Researcher: The target is YgeO, a putative uncharacterized protein from Escherichia coli. Its sequence is: MSGNIGANPINNWNLLPLICLLSGCHFYRERFAERGFFYKVPDVLRDYLSAIPLEINEKARYKPGIANYHNIITCGFSTLLPYIRQQPLAMQQRFNLLFPDFVDHIQSPLPLASTLLERITFYAKKNRDELDKISCKWCCD

The starting binder is an antibody Fv: VH: EVQLVQSGAEVKKPGSSVKVSCKASGYDFEYELVHWVRQAPGQGLEWIGEIFRGNDDTKYNQKFKDRATLTVDKSTSTAYMELSSLRSEDTAVYYCARSIPGFFGKKRQVWGQGTLVTVSS VL: DIQMTQSPSSVSASVGDRVTITCKASQSIVGRFAWYQQKPGKSPKLLIYKAGNLQSGVPSRFSDSGSGTDFTLTISSLQPEDFATYFCQQRTSTSVTFGGGTKVEIK

A model of the two together, with the target as the first chain:
């Protein structure tokens, strides 16, 4: 399948964990203050959320649960599923290895507009170093 | 802090069924993976299967797929493993384990204390 | 299904010794690899998840290596608290398999 290379997140496989994180945060933005998930939202995430607001049609399609690592990653992975499933099975299996083991059970896609995923991909690429720090703290501490 | 508490030890006759519970406290159980593993006396670890709370999707070790049933009661944050048609070789300690969320942290696994199931005539 | 052959089945070593435990998968597959520690009477504890990622609170004397079918766990300088049984685990999208275990006895 030929698609827009810049719009397909699979073409940026080394950024997929960050794209997943940002996609989940997109839907979970209102949950960050609840239960003290963040003491203070990191500036890189605050800027991201301001630049890419949650649209009303997106709000209608997904109701976030409690903000935590598993829920945010689950949501983000669901947004990537349509693109992962377009790949041969061997590649699908390799993509799953970039993520925690519970993603092997996620089956229901949460499609996003390709233009939105393109913007998220661009933001992940531009801010990789700062986002890697956040991702590492989430995974390590 | 999250704790996993399993139901108490059971003594069962061959051919019967057992249902082991695993209750979590201290957080919402949504979008969590629950593993079930057993260990026969003096033996290694054997994976029975797992259930994902988000959609109740299950995967089973082929050895157990016709006898094991994994469920979750979301209202009580309790996972269950039921094993039917018990045999003496099913005598083991049965463990549940869950991946739990953490702030700014690594993925962590929390294990229950284990439930001894003894199958004897 | 993937078989995991773990060796040795037991080892006796002195405090300060280097201990190496190996696991061999029956075939090379795309999967996640882990190491677990289990002390007598206790539940298993995850030590290493996905090569090189020590879990929080795991001492730096623990390390792993390997790829394909051959994997190792190394304890660089054995301590008294390392007396335990160690298990490798491989997880694919469809299955989880543990090795048979290696009992480390400190003498």
């Amino acid at each position: 399948m030929s698609g827009n290379i810049g719009a397909n997140p699979i073409n940026n496989w080394n950024l997929l964990p960050l794209i997943c994180l940002l996609s989940g945060c997109h839907f979970y933005r209102e949950r960050f203050a609840e239960r003290g998930f963040f003491y203070k939202v990191p500036d890189v995430l605050r800027d991201y959320l301001s630049a890419i607001p949650l649209e009303i049609n997106e709000k209608a399609r997904y109701k976030p649960g409690i903000a935590n690592y598993h829920n945010i990653i689950t949501c983000g992975f669901s947004t990537l599923l349509p693109y992962i499933r377009q790949q041969p099975l061997a590649m699908q299996q390799r993509f799953n290895l970039l993520f925690p083991d519970f993603v092997d059970h996620i089956q229901s896609p949460l499609p996003l507009a390709s233009t939105l995923l393109e913007r998220i991909t661009f933001y992940a690429k531009k801010n990789r170093d700062e986002l890697d720090k956040i991702s590492c703290k989430w995974c390590c501490d | 802090e999250v704790q996993l508490v399993q139901s108490g030890a059971e003594v069962k006759k061959p051919g019967s069924s057992v249902k082991v519970s695993c209750k979590a406290s201290g957080y919402d159980f949504e979008y969590e993976l629950v593993h079930w593993v057993r260990q026969a006396p003096g033996q290694g670890l054997e994976w029975i299967g797992e259930i994902f709370r988000g959609n109740d999707d299950t995967k089973y070790n082929q050895k157990f797929k016709d006898r094991a049933t994994l469920t979750v009661d979301k209202s009580t944050s309790t996972a269950y493993m039921e094993l039917s048609s018990l045999r003496s070789e099913d005598t083991a300690v049965y463990y549940c384990a869950r991946s739990i969320p953490g702030f700014f942290g690594k993925k962590r696994q929390v294990w229950g204390q284990g439930t001894l199931v003894t199958v004897s005539s | 299904d993937i078989q995991m052959t773990q060796s040795p089945s037991s080892v006796s070593a002195s405090v300060g010794d280097r201990v190496t435990i190996t696991c061999k998968a029956s075939q090379s597959i795309v999967g996640r690899f882990a190491w677990y520690q289990q002390k007598p009477g206790k539940s298993p504890k995850l030590l290493i998840y996905k090569a090189g990622n020590l879990q929080s609170g795991v001492p730096s004397r623990f390390s792993d290596s390997g790829s394909g079918t051959d994997f190792t766990l190394t304890i660089s300088s054995l301590q008294p608290e390392d007396f335990a049984t160690y298990f490798c685990q491989q997880r694919t999208s469809t299955s989880v398999t543990f090795g048979g275990g290696t009992k480390v006895e400190i003498k």

Where does it sit?

Modeller: On a largely helical surface around target D101, F102, D104 and H105. Binder residues take H: for the heavy chain or L: for the light, numbered sequentially along each, and unprefixed residues are the target's. All structures and outcomes here are computed, and none is confirmed by experiment. Each design is compared with its parent, the best so far.

Researcher: H:K59 rests against D104 and H105, and H:F103 against F37. Do H:K59->H and H:F103->I reduce binding?

Modeller: Probably, according to the prediction, so the parent stays. Neither new side chain is placed reliably enough to show why.

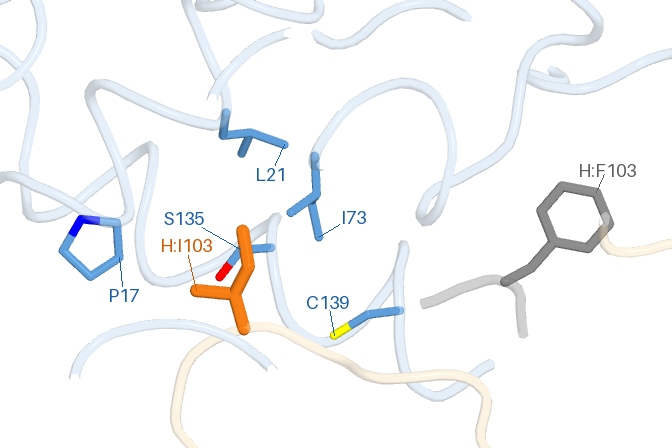
H:F103->I near target P17, L21, I73, S135 and C139, with the old binder overlaid on the new pose, the old side chain gray, the new one orange and target residues blue. Only one of the repeated predictions is pictured each time, with dashes for its possible hydrogen bonds; the text goes by what most predictions agree on, which may be fewer bonds.

Researcher: H:H35 grazes D101, and H:D57 hydrogen-bonds to H105. Is the design with H:H35->N and H:D57->H tighter or looser than the parent?

Modeller: Looser in the model, and it is dropped. The pose is uncertain, though histidine may be a poorer partner for H105 than a small, oxygen-bearing side chain.

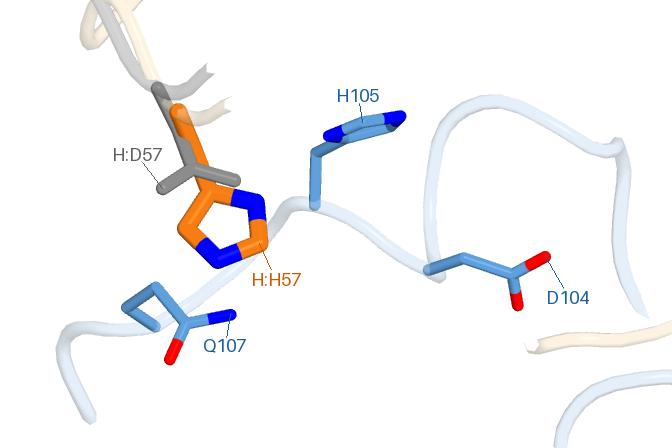
H:D57->H beside target D104, H105 and Q107.

Researcher: H:E50 hydrogen-bonds to H105, which H:K59 also touches. Do H:E50->T and H:K59->T make a better binder?

Modeller: No, a poorer one is predicted, so neither is kept. Threonine may be too short to reach H105, but there is no dependable pose to confirm that.

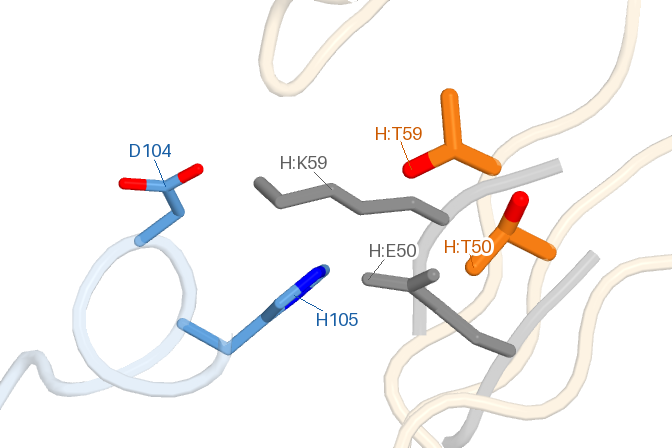
H:E50->T and H:K59->T with target D104 and H105.

Researcher: H:F103 touches F37, while L:R32 bonds to the backbone of N96, F99 and P100 and salt-bridges D104. True or false: H:F103->T with L:R32->Y changes binding very little.

Modeller: False; predicted binding deteriorates, and the parent stays. The geometry is unresolved, but losing a positive charge beside D101 and D104 is a plausible cost.

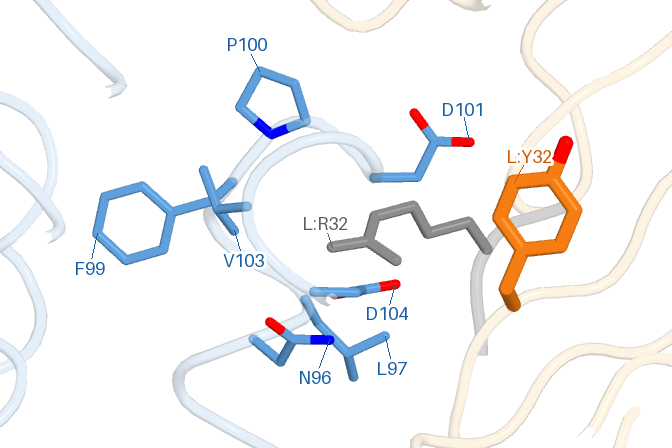
L:R32->Y among target N96, L97, F99, P100, D101 and D104.

Researcher: H:K59 lies against D104 and H105, and framework residue L:Y49 brushes P100 and D101. Do H:K59->G and L:Y49->R strengthen binding?

Modeller: No, computed binding stays about the same, and they are not adopted. The lysine may be dispensable, or the changes may cancel; the pose is too uncertain to tell.

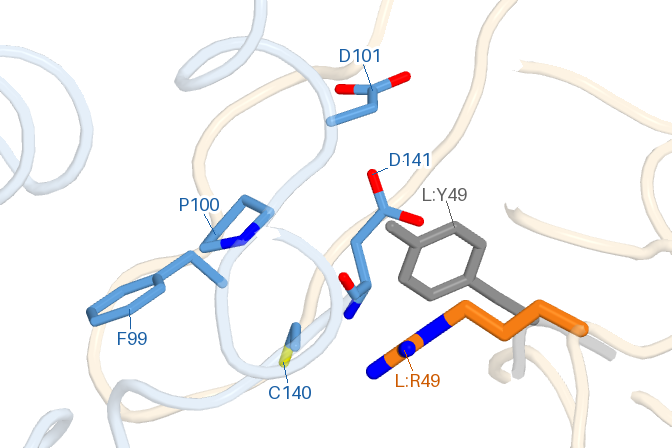
L:Y49->R near target P100, D101, C140 and D141.

Researcher: H:L33 in CDR-H1 contacts D101, F102 and H105, while H:I100 in CDR-H3 just reaches H70. Do H:L33->I and H:I100->G reduce binding?

Modeller: No, they increase predicted binding, and this becomes the parent. H:I33 keeps the same partners, and H:G100 has no stable contact. Nearby, H:P101 gains Y69 and H:Y31 gains N68. Glycine may let the loop settle better, but neither substitution is tested alone.

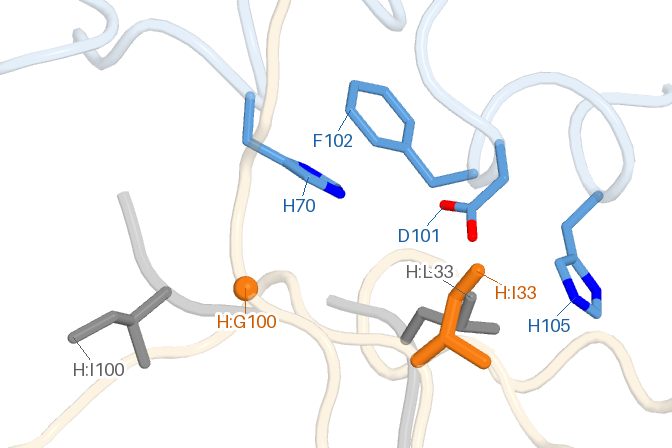
H:L33->I and H:I100->G with target H70, D101, F102 and H105.

Researcher: L:R32 in CDR-L1 now bonds to the N96 and F99 backbone and pairs with D104; L:T94 has no lasting contact. Is the design with L:R32->K and L:T94->S tighter or looser?

Modeller: Much tighter by prediction, and both carry forward. L:K32 keeps the F99 bond and salt-bridges D101 instead of D104, while L:S94 stays off the target. L:Y49 gains a hydrogen bond to D101, H:D57 gains one to Q107, and H:F104 meets S135. The shorter lysine may fit better beside D101, although the serine could contribute indirectly.

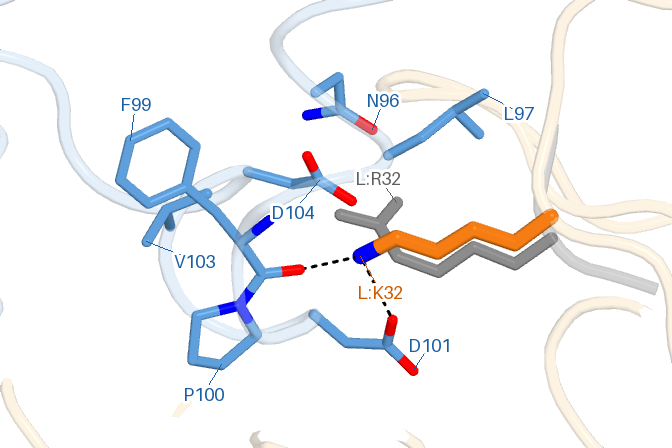
L:R32->K among target N96, L97, F99, D101 and D104.

Researcher: H:Y31 touches N68 and hydrogen-bonds with H70 and N71, whereas H:R53 has no regular partner. Do H:Y31->F and H:R53->K give a better binder?

Modeller: No, it is modelled on par with the parent, which stays. Neither new residue holds a contact, but H:E32 picks up H70 and F102, perhaps offsetting the loss.

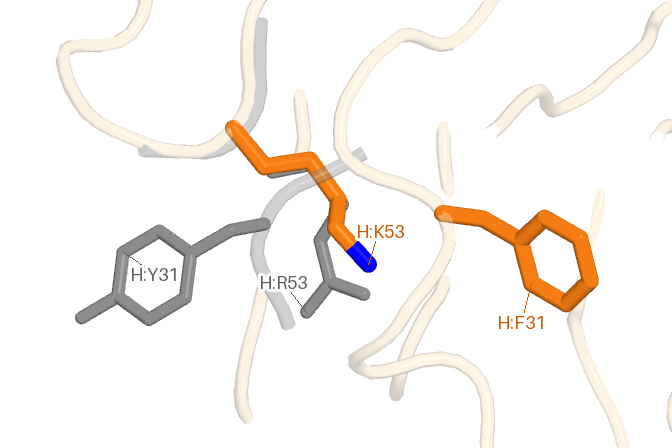
H:Y31->F and H:R53->K, with the old binder overlaid on the new pose and no target residue near enough to draw.

Researcher: H:Y31 sits against N68, H70 and N71, and H:S99 makes no consistent contact. True or false: H:Y31->F with H:S99->R changes binding very little.

Modeller: True in the prediction, so the parent remains. The pose shifts, H:F31 disengages and H:R99 salt-bridges D101. Gains and losses may balance.

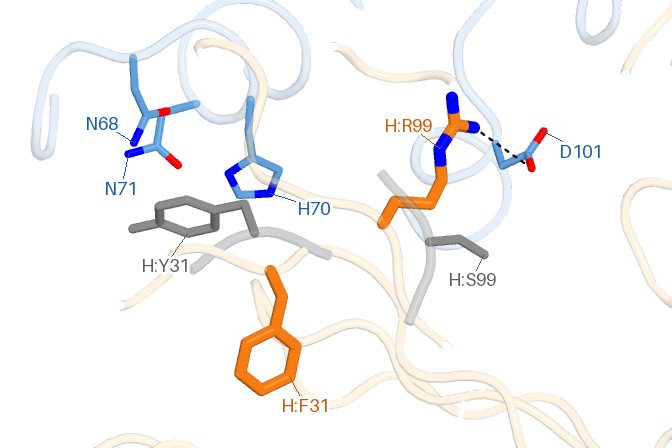
H:Y31->F and H:S99->R with target N68, H70, N71 and D101.

Researcher: H:I33 contacts D101, F102 and H105, and H:D57 hydrogen-bonds to H105 and Q107. Do H:I33->L and H:D57->S strengthen binding?

Modeller: No, expected binding is about the same, and neither is kept. H:L33 loses H105, and H:S57 loses Q107 but preserves the H105 bonds, suggesting that a small polar residue can serve there without a charge.

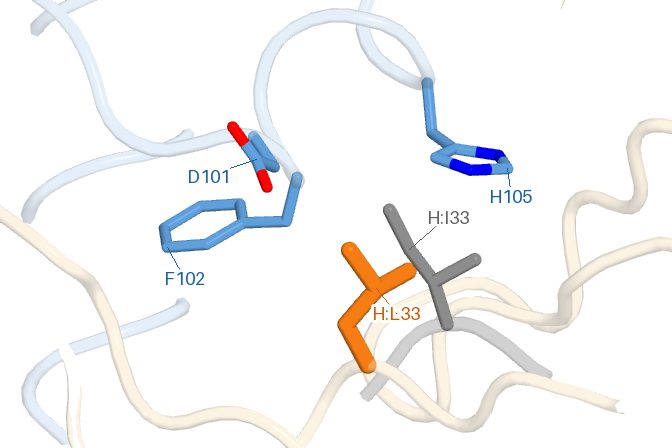
H:I33->L against target D101, F102 and H105.

Researcher: H:N55 hydrogen-bonds to the H105 backbone, and L:Y49 to D101. With H:N55->L and L:Y49->N, is binding tighter or looser?

Modeller: Looser, as computed, so the parent stands. H:L55 leans on I106, and L:N49 no longer holds D101. The added nonpolar contact apparently does not repay the lost hydrogen bonds.

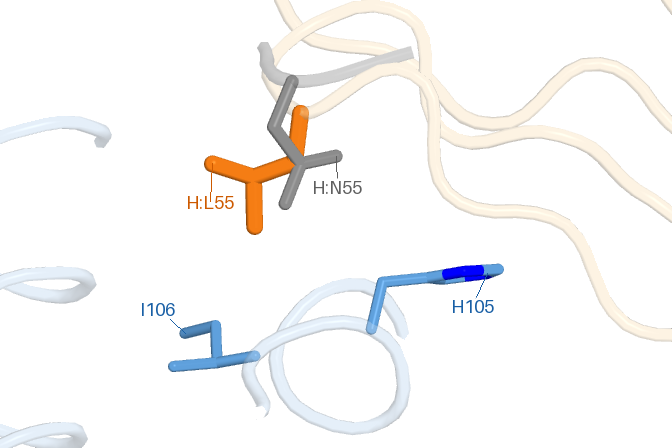
H:N55->L beside target H105 and I106.

Researcher: L:G31 skims L97, and L:R91 in CDR-L3 salt-bridges both D101 and D104. Is the design with L:G31->V and L:R91->I a better binder?

Modeller: No, it is predicted to be far poorer and is discarded. L:V31 meets Q93 and N96, L:I91 loses hold of the target, and the pose shifts. Removing the charge that pairs with two aspartates is a likely cause, though valine's bulk may also displace the binder.

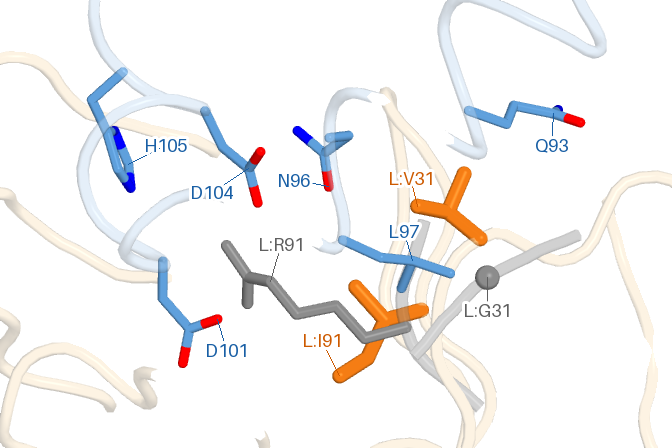
L:R91->I and L:G31->V with target Q93, N96, L97, D101 and D104.

Researcher: H:Y31 engages N68, H70 and N71, while H:G54 in CDR-H2 has no stable partner. True or false: H:Y31->F with H:G54->K changes binding very little.

Modeller: False; modelled binding improves, giving a new parent. H:F31 nestles against H70, N71 and F102, and H:K54 only grazes N71. H:F29 gains H70, and H:F103 gains H70 and F102, so an aromatic cluster may be the reason. Since H:Y31->F brings no gain in its other pairings, the benefit may come from the lysine or from the combination.

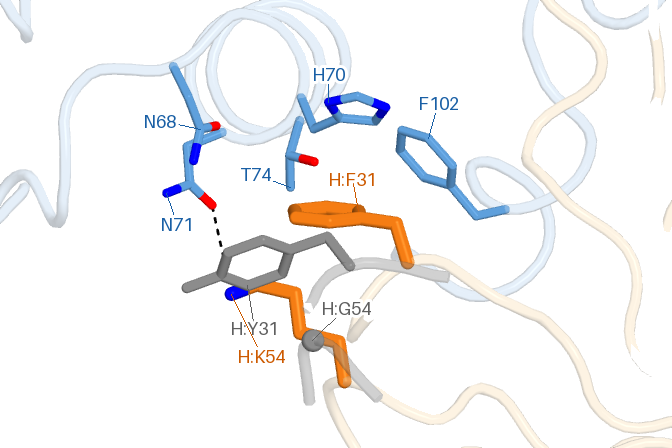
H:Y31->F and H:G54->K near target N68, H70, N71, T74 and F102.

Researcher: L:V30 rests on L97, and L:R91 bridges D101 and D104. Do L:V30->Q and L:R91->Y strengthen binding?

Modeller: No, predicted binding gets much weaker, and both are dropped. L:Q30 touches Q93 instead, and L:Y91 hardly reaches D101. Both salt bridges vanish again, which suggests that a large neutral ring cannot replace the arginine; losing the L97 contact may add to the cost.

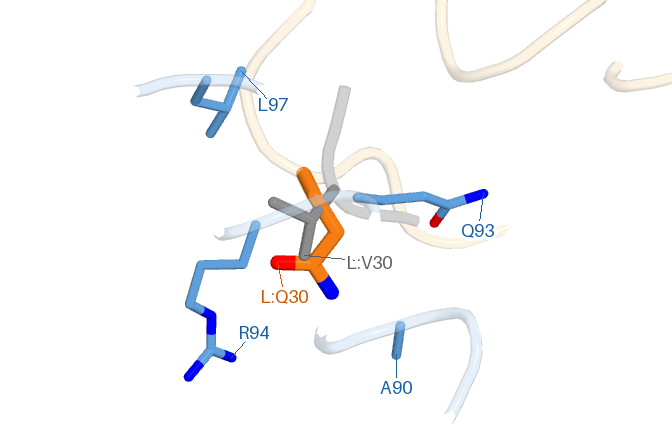
L:V30->Q near target A90, Q93, R94 and L97.

Researcher: H:F31 contacts H70, N71 and F102, while L:K32 bonds to the N96 and F99 backbone and pairs with D101. Do H:F31->Y and L:K32->F reduce binding?

Modeller: Yes, sharply in the prediction, so the parent stays. No trustworthy pose emerges. Earlier parents tolerate H:Y31, so suspicion falls on L:F32, whose ring offers neither a charge nor a hydrogen-bond donor.

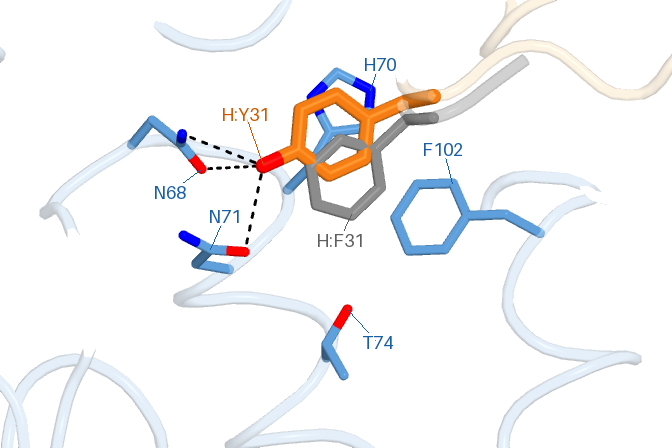
H:F31->Y near target N68, H70, N71, T74 and F102.

Researcher: H:F104 covers S135, C136 and C139, and L:K32 salt-bridges D101. Is the design with H:F104->M and L:K32->R tighter or looser?

Modeller: Looser in the model, and it is set aside. H:M104 finds no lasting contact, while L:R32 keeps the backbone bonds but moves its salt bridge to D104. Either the missing ring or the changed pairing could be responsible.

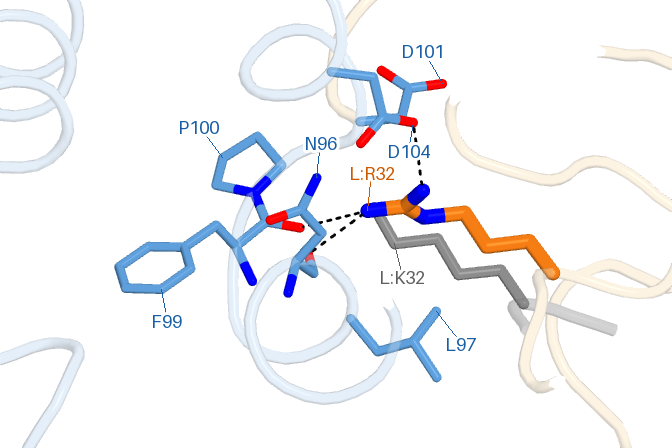
L:K32->R among target N96, L97, F99, D101 and D104.

Researcher: H:F103 now touches Y69, H70, P100, F102 and C139, and L:R91 pairs with D101 and D104. Do H:F103->L and L:R91->K make a better binder?

Modeller: No, a poorer one is predicted, so neither is adopted. H:L103 loses H70 and F102, and L:K91 touches D101 without either salt bridge. Leucine probably fills less of the space, and lysine lacks the broad guanidinium group that can span two carboxylates. Their separate costs are unknown.

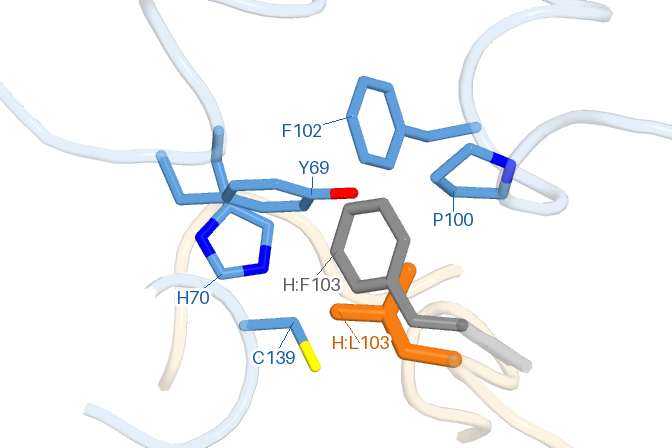
H:F103->L among target Y69, H70, P100, F102 and C139.

Researcher: Which design is best overall?

Modeller: The one carrying H:Y31->F, H:L33->I, H:G54->K, H:I100->G, L:R32->K and L:T94->S. It is predicted to bind far better than the start, with a confidently modelled interface. Its sequence is: VH: EVQLVQSGAEVKKPGSSVKVSCKASGYDFEFEIVHWVRQAPGQGLEWIGEIFRKNDDTKYNQKFKDRATLTVDKSTSTAYMELSSLRSEDTAVYYCARSGPGFFGKKRQVWGQGTLVTVSS VL: DIQMTQSPSSVSASVGDRVTITCKASQSIVGKFAWYQQKPGKSPKLLIYKAGNLQSGVPSRFSDSGSGTDFTLTISSLQPEDFATYFCQQRTSSSVTFGGGTKVEIK

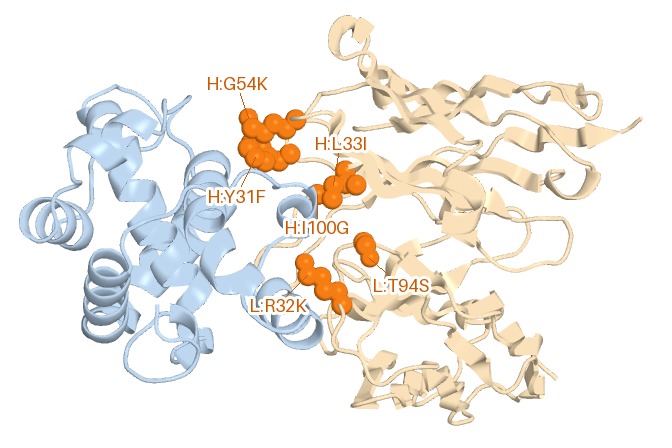
The final complex, with the target pale blue, the binder pale orange and side chains that differ from the start as orange spheres.

Researcher: What does this target want from a binder?

Modeller: The substitutions come in pairs, so individual preferences are inferences. The predictions favor precisely placed positive charge around D101 and D104: arginine at L:91 to reach both, and lysine at L:32 to link D101 with the nearby backbone. H:K107 adds a salt bridge to D101, and L:Y49 a hydrogen bond.

They also favor phenylalanines at H:31 and H:103 around H70 and F102, and another at H:104 against S135, C136 and C139. H105 is best served by hydrogen-bonding partners at H:50, H:55 and H:57, where serine appears able to replace H:D57, with H:F52 and an isoleucine or leucine at H:33 packed alongside.

Above all, the predictions argue against hydrophobic or aromatic residues at L:32 and L:91. They also discourage removing the CDR-H3 rings, giving up hydrogen bonds to H105 or D101, and treating lysine and arginine as interchangeable.